The target was a cold-shock protein from Phascolarctobacterium.

Target sequence: MFLIGKIRWFRDDKGFGFIARRWGPDIYVHYASVQAEGYRTLHKGQHVCFEIARGKKGLVAINVLPLDMLPLDDPQTADIAANMADFEFL

Starting minibinder: MIEATINVARDDGIIKASVYANGKRNVIESKDKKKIAEFIKKAIDGVRPELVVKDGKSYIIVYSKKTGEELAEILLDEEDDEDNWEQYVILVEQ

Here is the predicted structure of the unmutated complex.
């Protein structure tokens, strides 16, 4: 199920970083898990939606989508954007 | 028993760590390896972290205060051809 988080830091040269959540451990994210064509980096403070999977070294983010790239004219995603204020806690 | 999750990454000499335990998240970024050990000690009740050097590389060995058991061996130095992050999930007897 989709979760909302904020990029705590992202290392451009290796293409990975961590997502901070309201609850639970920080979650590893690699740029290859981002669901936007040609999108090869994330930035500190950027809000994302994602799902959690179990990776080899621990929990990882999959199906990652930056919230500024959500298709807000799509009813399935508009509710996520409307609730972003709840995730400014980080 | 408490569960603690430790995430550690290494980025150009900077050690970036987070600990989630008892519903609280603590984070640090530092080049000072002793500060990382002190951070872990403060973030997790019942552990005794120890900074050591093995084979020319720095580690923090996390011991249980109660049992003396080694709970984690955290690499602090960057390695070539690695993504330079690890996650440790430890169970700490109180």
């Amino acid at each position: 199920m989709f979760l909302i988080g904020k990029i705590r830091w992202f290392r451009d040269d290796k293409g990975f970083g961590f997502i901070a959540r309201r609850w639970g451990p920080d979650i590893y994210v690699h740029y290859a898990s981002v669901q936007a064509e040609g999108y090869r980096t994330l930035h500190k403070g950027q809000h994302v939606c994602f799902e959690i999977a179990r990776g080899k070294k621990g929990l990882v983010a999959i199906n990652v989508l930056p919230l500024d790239m959500l298709p807000l004219d799509d009813p399935q995603t508009a509710d996520i954007a409307a609730n972003m204020a709840d995730f400014e806690f980080l | 028993m408490i569960e603690a999750t430790i995430n550690v990454a290494r980025d150009d000499g900077i050690i970036k760590a987070s600990v989630y335990a008892n519903g609280k998240r603590n984070v640090i970024e530092s080049k000072d390896k002793k500060k990382i050990a002190e951070f872990i000690k403060k973030a997790i009740d019942g552990v005794r972290p120890e900074l050591v050097v093995k084979d020319g590389k720095s580690y923090i060995i996390v011991y249980s205060k109660k049992t003396g058991e080694e709970l984690a061996e955290i690499l602090l130095d960057e390695e070539d051809d690695e993504d330079n992050w690890e996650q440790y999930v430890i169970l700490v007897e109180q």

Every structure and binding effect here was computed rather than measured, and any of them could be mistaken.

## Step 1: R25Y+D83I

In the starting binder, R25 on strand 3 paired with target D26 and hydrogen-bonded to the R21 backbone, but sat near the target's positive R8. Binder loop residue D83 formed a salt bridge with target K57.

With both swaps, predicted affinity was about unchanged, and the start remained the running best. Y25 rested against target D26, while I83 met target Y28 and made a backbone hydrogen bond to K57. New packing may have offset the lost charge pairs.

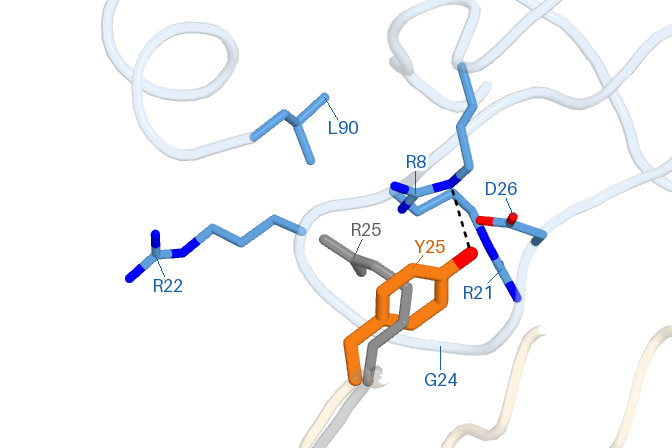
R25Y, with the old side chain gray, the new one orange, and target residues including R8, R21 and D26 blue. In every panel, a dashed line is a polar contact in that particular model; only those that persist from model to model count as bonds in the text.

## Step 2: T5I+A9S

Both swaps lay on binder strand 1, where T5 touched target P25 and A9 touched target W9. This variant was predicted to bind more weakly and had no reliable placement on the target. Perhaps polar serine suited the tryptophan surface poorly, though either swap could have been responsible.

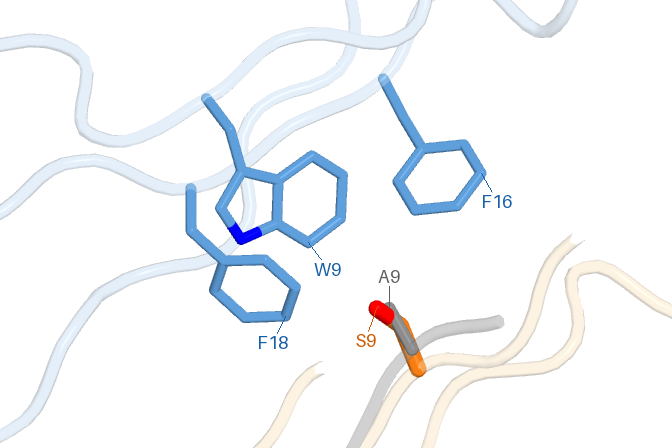
A9S beside target W9, F16 and F18.

## Step 3: D83L+W85M

Binder W85, on strand 7, nestled among target F16, F18, Y28 and K57, the lysine that also paired with binder D83. Predicted affinity fell sharply, leaving no dependable model of the complex. Flexible methionine probably replaced the broad ring poorly, but losing the aspartate's charge may also have counted.

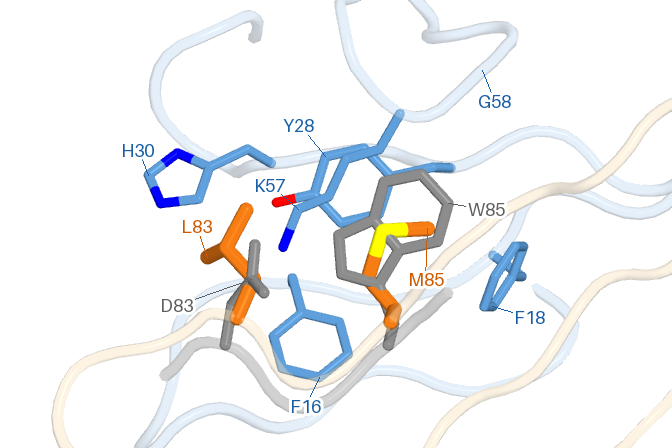
D83L+W85M with target F16, F18, Y28 and K57.

## Step 4: Y20T+E86L

On strand 2, binder Y20 lay over target G24 and P25 and hydrogen-bonded to the G24 backbone. Binder E86 only grazed target K57. The pair of swaps was computed to be strongly unfavorable, and the binding geometry became uncertain. Threonine was plausibly too short to reach that target loop, although its effect was not isolated.

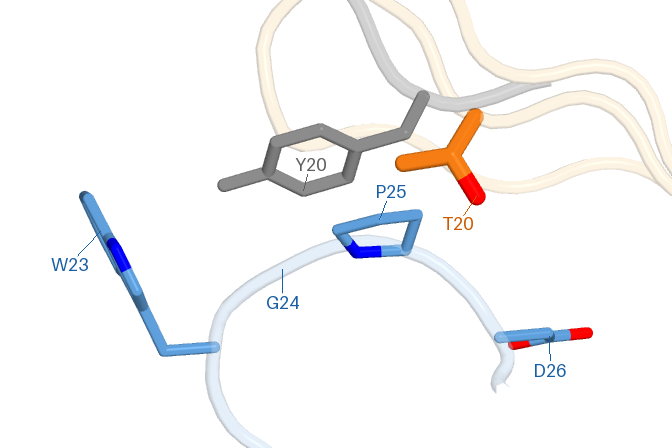
Y20T beside target W23, G24, P25 and D26.

## Step 5: E78Y+N84F+W85Y

In the binder's loop, E78 paired with target R11, and N84 brushed target R11 and F16. Binder W85 covered the aromatic patch. The three swaps brought a large fall in predicted affinity. With no trustworthy structure, the lost charge, the added loop bulk and the smaller ring all remained possible causes.

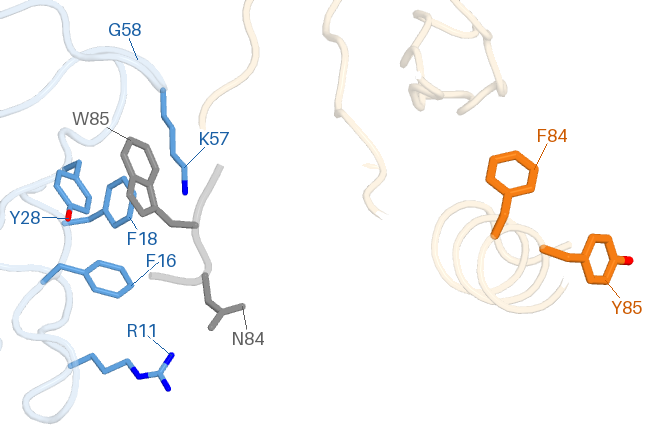
N84F+W85Y laid onto the earlier design's pose, with target R11, F16, F18 and Y28.

## Step 6: A9W+R10I+E29D

Binder A9 sat against target W9, which binder E29 scarcely reached, while binder R10 made a backbone hydrogen bond to target R11. Weaker binding was predicted for this combination, and its contacts could not be read reliably. A tryptophan may have crowded the space that alanine fitted, but the other swaps could have contributed.

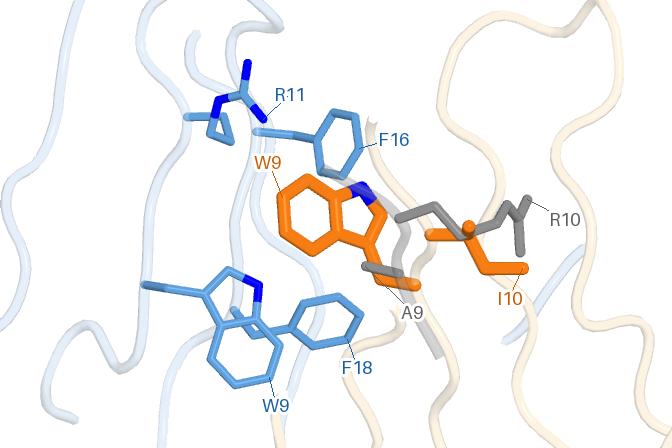
A9W+R10I near target W9, R11, F16 and F18.

## Step 7: D11N

Binder D11, on strand 1, had mixed company: a salt bridge with target R11 and a like charge in target D13. On swapping it for asparagine, predicted affinity fell, and no clear binding arrangement emerged. Since asparagine kept the size but dropped the charge, the attraction had probably outweighed the repulsion.

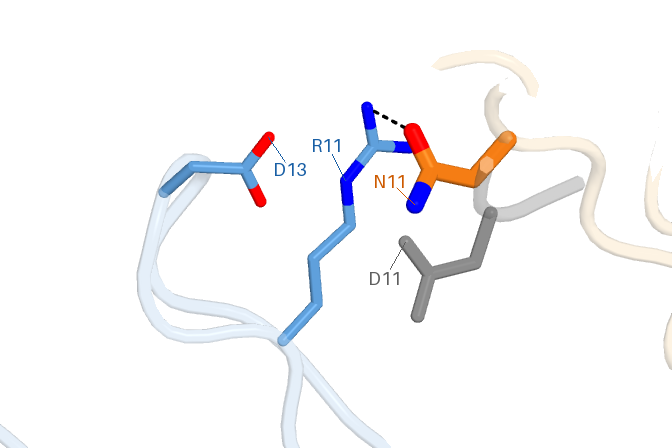
D11N with target R11 and D13.

## Step 8: W85Y

This time binder W85 changed alone, at its seat against target F16, F18, Y28 and K57. Tyrosine was computed to be unfavorable, and the binder's placement was doubtful. Being aromatic was apparently not enough; the patch seemed to prefer tryptophan's larger fused rings.

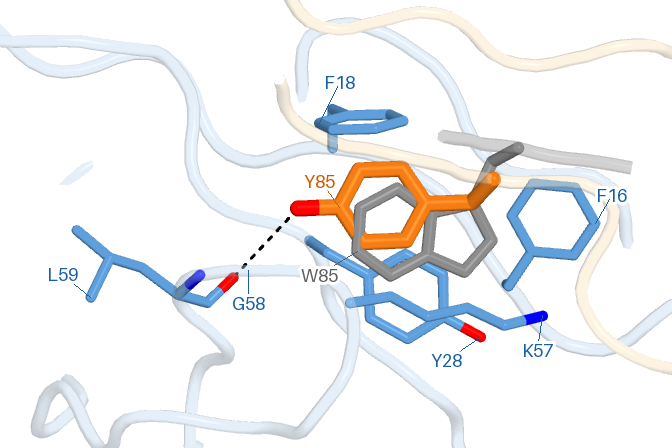
W85Y among target F16, F18, Y28 and K57.

## Step 9: R10W

Still in the starting design, binder R10 on strand 1 held target R11 through a backbone hydrogen bond. Predicted affinity rose with tryptophan, and this became the running best.

The backbone bond persisted. Elsewhere, binder N84 settled against target F16, binder W85 traded that residue for target V60, and binder E86 paired with target K57. Tryptophan's own contacts did not explain the gain; removing a positive charge near target R11, or a shift in seating, may have helped.

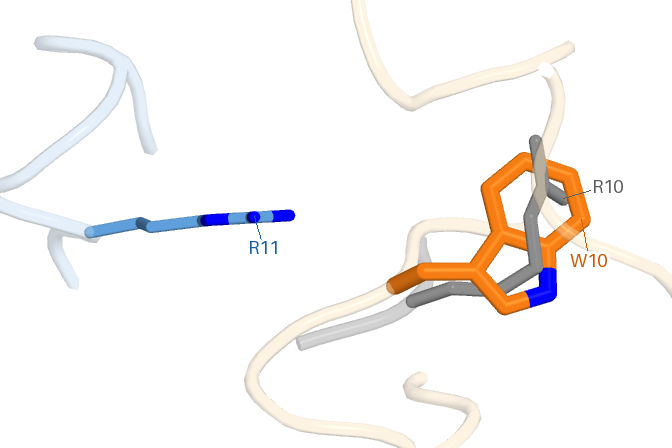
R10W beside target R11.

## Step 10: R25E+E86M

Binder R25 still paired with target D26 close to target R8, and binder E86, on strand 7, now formed a salt bridge with target K57. The double swap was predicted to bind more tightly and joined R10W in the running best.

E25 touched target D26 and hydrogen-bonded to its backbone despite their like charges, while M86 lay along target K57. Relief of the repulsion from target R8 was one plausible reason, though neither swap was tested alone.

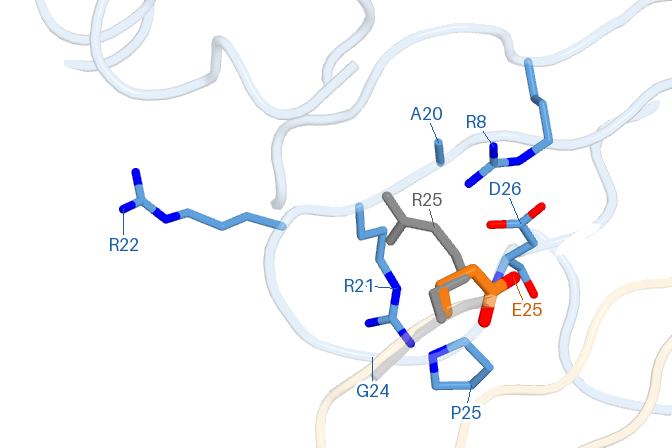
R25E with target R8, R21 and D26.

## Step 11: V27I

Binder V27, on strand 3, leaned on target R8. Isoleucine left predicted affinity essentially level, so valine stayed. I27 touched the same arginine, and hydrogen bonds to target D26 and K14 disappeared elsewhere. The extra carbon seemed to offer little.

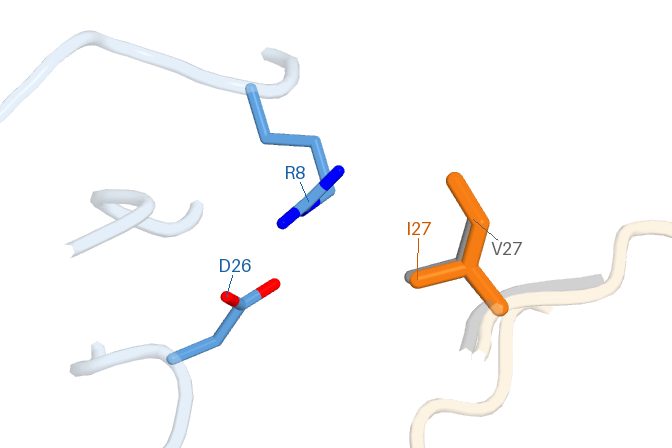
V27I near target R8 and D26.

## Step 12: W85V

In the running best, binder W85 contacted target F18, Y28, K57, G58 and V60. With valine, the design was predicted to bind far more weakly, and no credible complex was obtained. A small branched side chain presumably could not span this surface, in keeping with the earlier replacements.

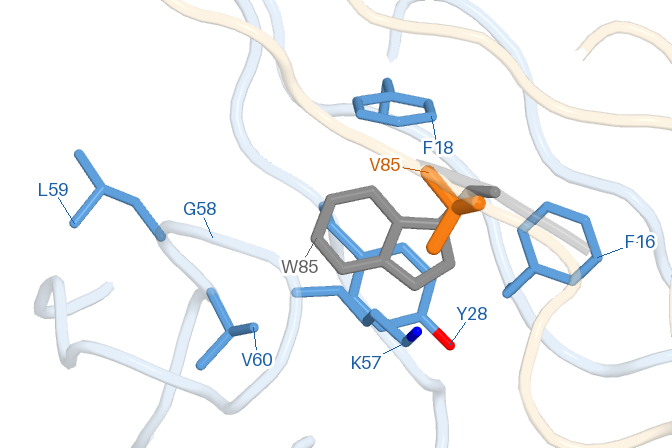
W85V among target F18, Y28, K57 and V60.

## Step 13: K16F+E25S+V27Y

Across binder strands 2 and 3, K16 touched target W9, E25 sat against the negative target D26, and V27 touched target R8. Together the swaps were computed to be favorable, and all three entered the running best.

Binder F16 covered target W9 and R11, Y27 covered target R8 and W9, and S25 hydrogen-bonded to target R8. Binder D11 also paired with target K14 and binder S18 bonded to target D26, although some polar contacts with target R11 and K14 were lost. The rings likely suited the flat faces of tryptophan and arginine, and serine removed a charge conflict, but no swap could claim the gain alone.

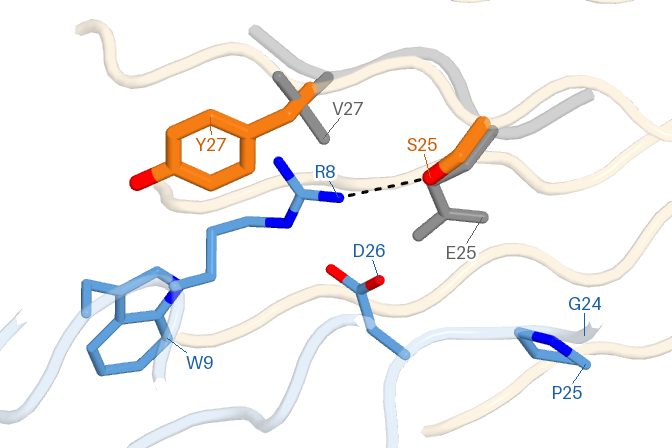
E25S+V27Y with target R8, W9 and D26.

## Step 14: Q87E

Binder Q87, on strand 7, lay against target G58 and hydrogen-bonded to the backbone of target K57 and L59. Predicted affinity hardly moved, and the running best kept glutamine. E87 preserved those contacts and added a salt bridge with target R54, while binder N84 left target F16. These changes may have cancelled out.

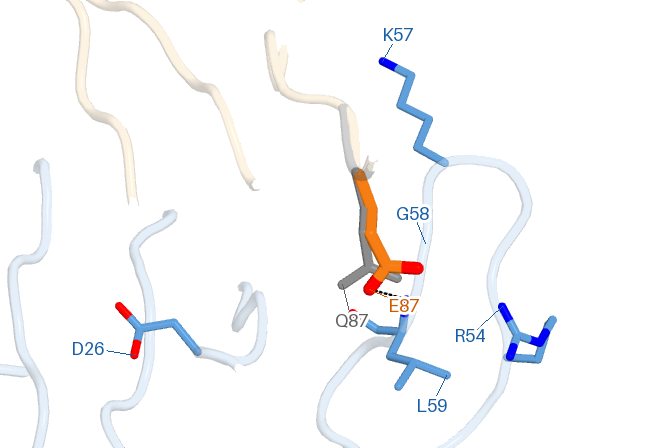
Q87E beside target R54, K57, G58 and L59.

## Step 15: D11Q+E29Y

By now binder D11 paired with both target R11 and K14, whereas binder E29, on strand 3, only skimmed target W9. Predicted affinity fell, and neither swap was kept. Q11 and Y29 both met target W9, but the aspartate's salt bridges were gone. As with D11N, the missing charge was the likely cost, though E29Y could have shared in it.

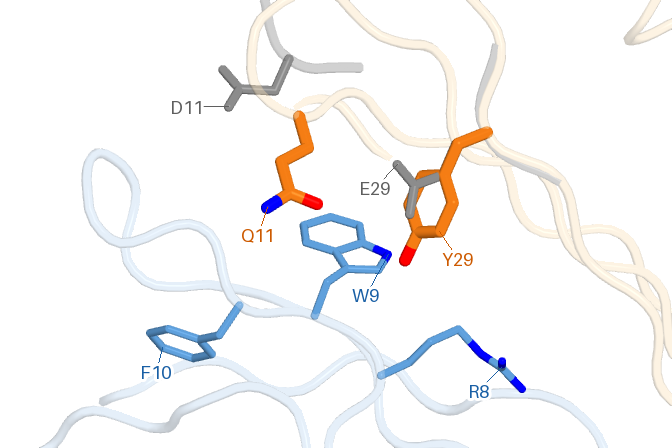
D11Q+E29Y near target R8, W9 and F10, with the old binder laid onto the new pose.

## Step 16: N7K+Q87E

Binder N7, on strand 1, touched target F18 and hydrogen-bonded to the D26 backbone, while binder Q87 ran along target K57 to L59. Much weaker binding was predicted, and the running best stood.

K7 retained asparagine's contacts and pressed against target D26, but E87 lost its hydrogen bonds and was left just brushing target K57. Because Q87E alone had been neutral, the fall pointed to N7K, by itself or in combination. The longer, charged lysine may have pushed strand 7 out of position.

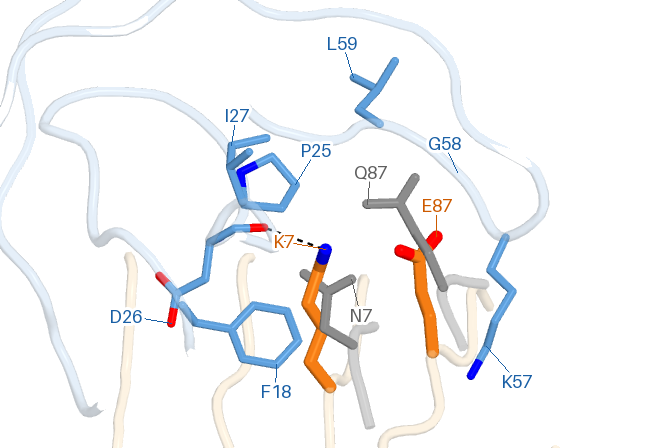
N7K+Q87E with target F18, D26, K57, G58 and L59.

## The resulting design

The overall best came from step 13 and carried R10W+K16F+R25S+V27Y+E86M. It was predicted to bind far more tightly than the start, through a confidently modelled interface.

Final sequence: MIEATINVAWDDGIIFASVYANGKSNYIESKDKKKIAEFIKKAIDGVRPELVVKDGKSYIIVYSKKTGEELAEILLDEEDDEDNWMQYVILVEQ

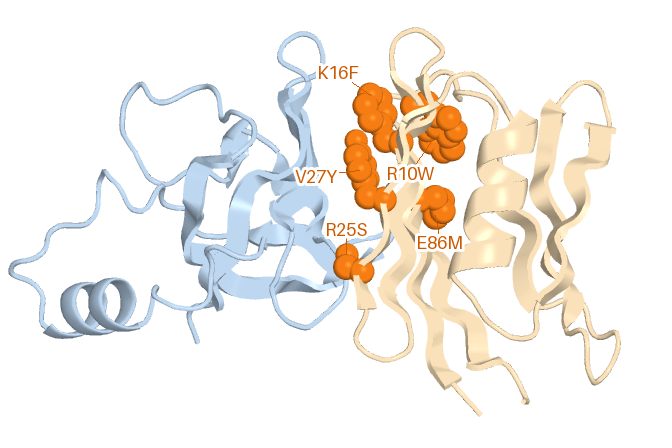
The whole final complex, with the target pale blue, the binder pale orange and side chains differing from the start as orange spheres.

So what did this target want? The predictions most clearly favored tryptophan at binder position 85, against target F18 and Y28, and a negative aspartate at 11, facing target R11 and K14. They also preferred tryptophan to arginine at binder position 10.

Judging from combined swaps, they favored aromatic rings at binder positions 16 and 27 around target W9, a small neutral hydrogen-bonding residue at 25, and methionine at 86 along target K57. On similar evidence, they favored keeping the binder's compact N7, small A9 and aromatic Y20.

The changes to avoid, by these predictions, were shrinking binder W85, neutralizing D11 and, probably, placing lysine at 7 or shortening Y20. An added salt bridge did not guarantee a rise in predicted affinity.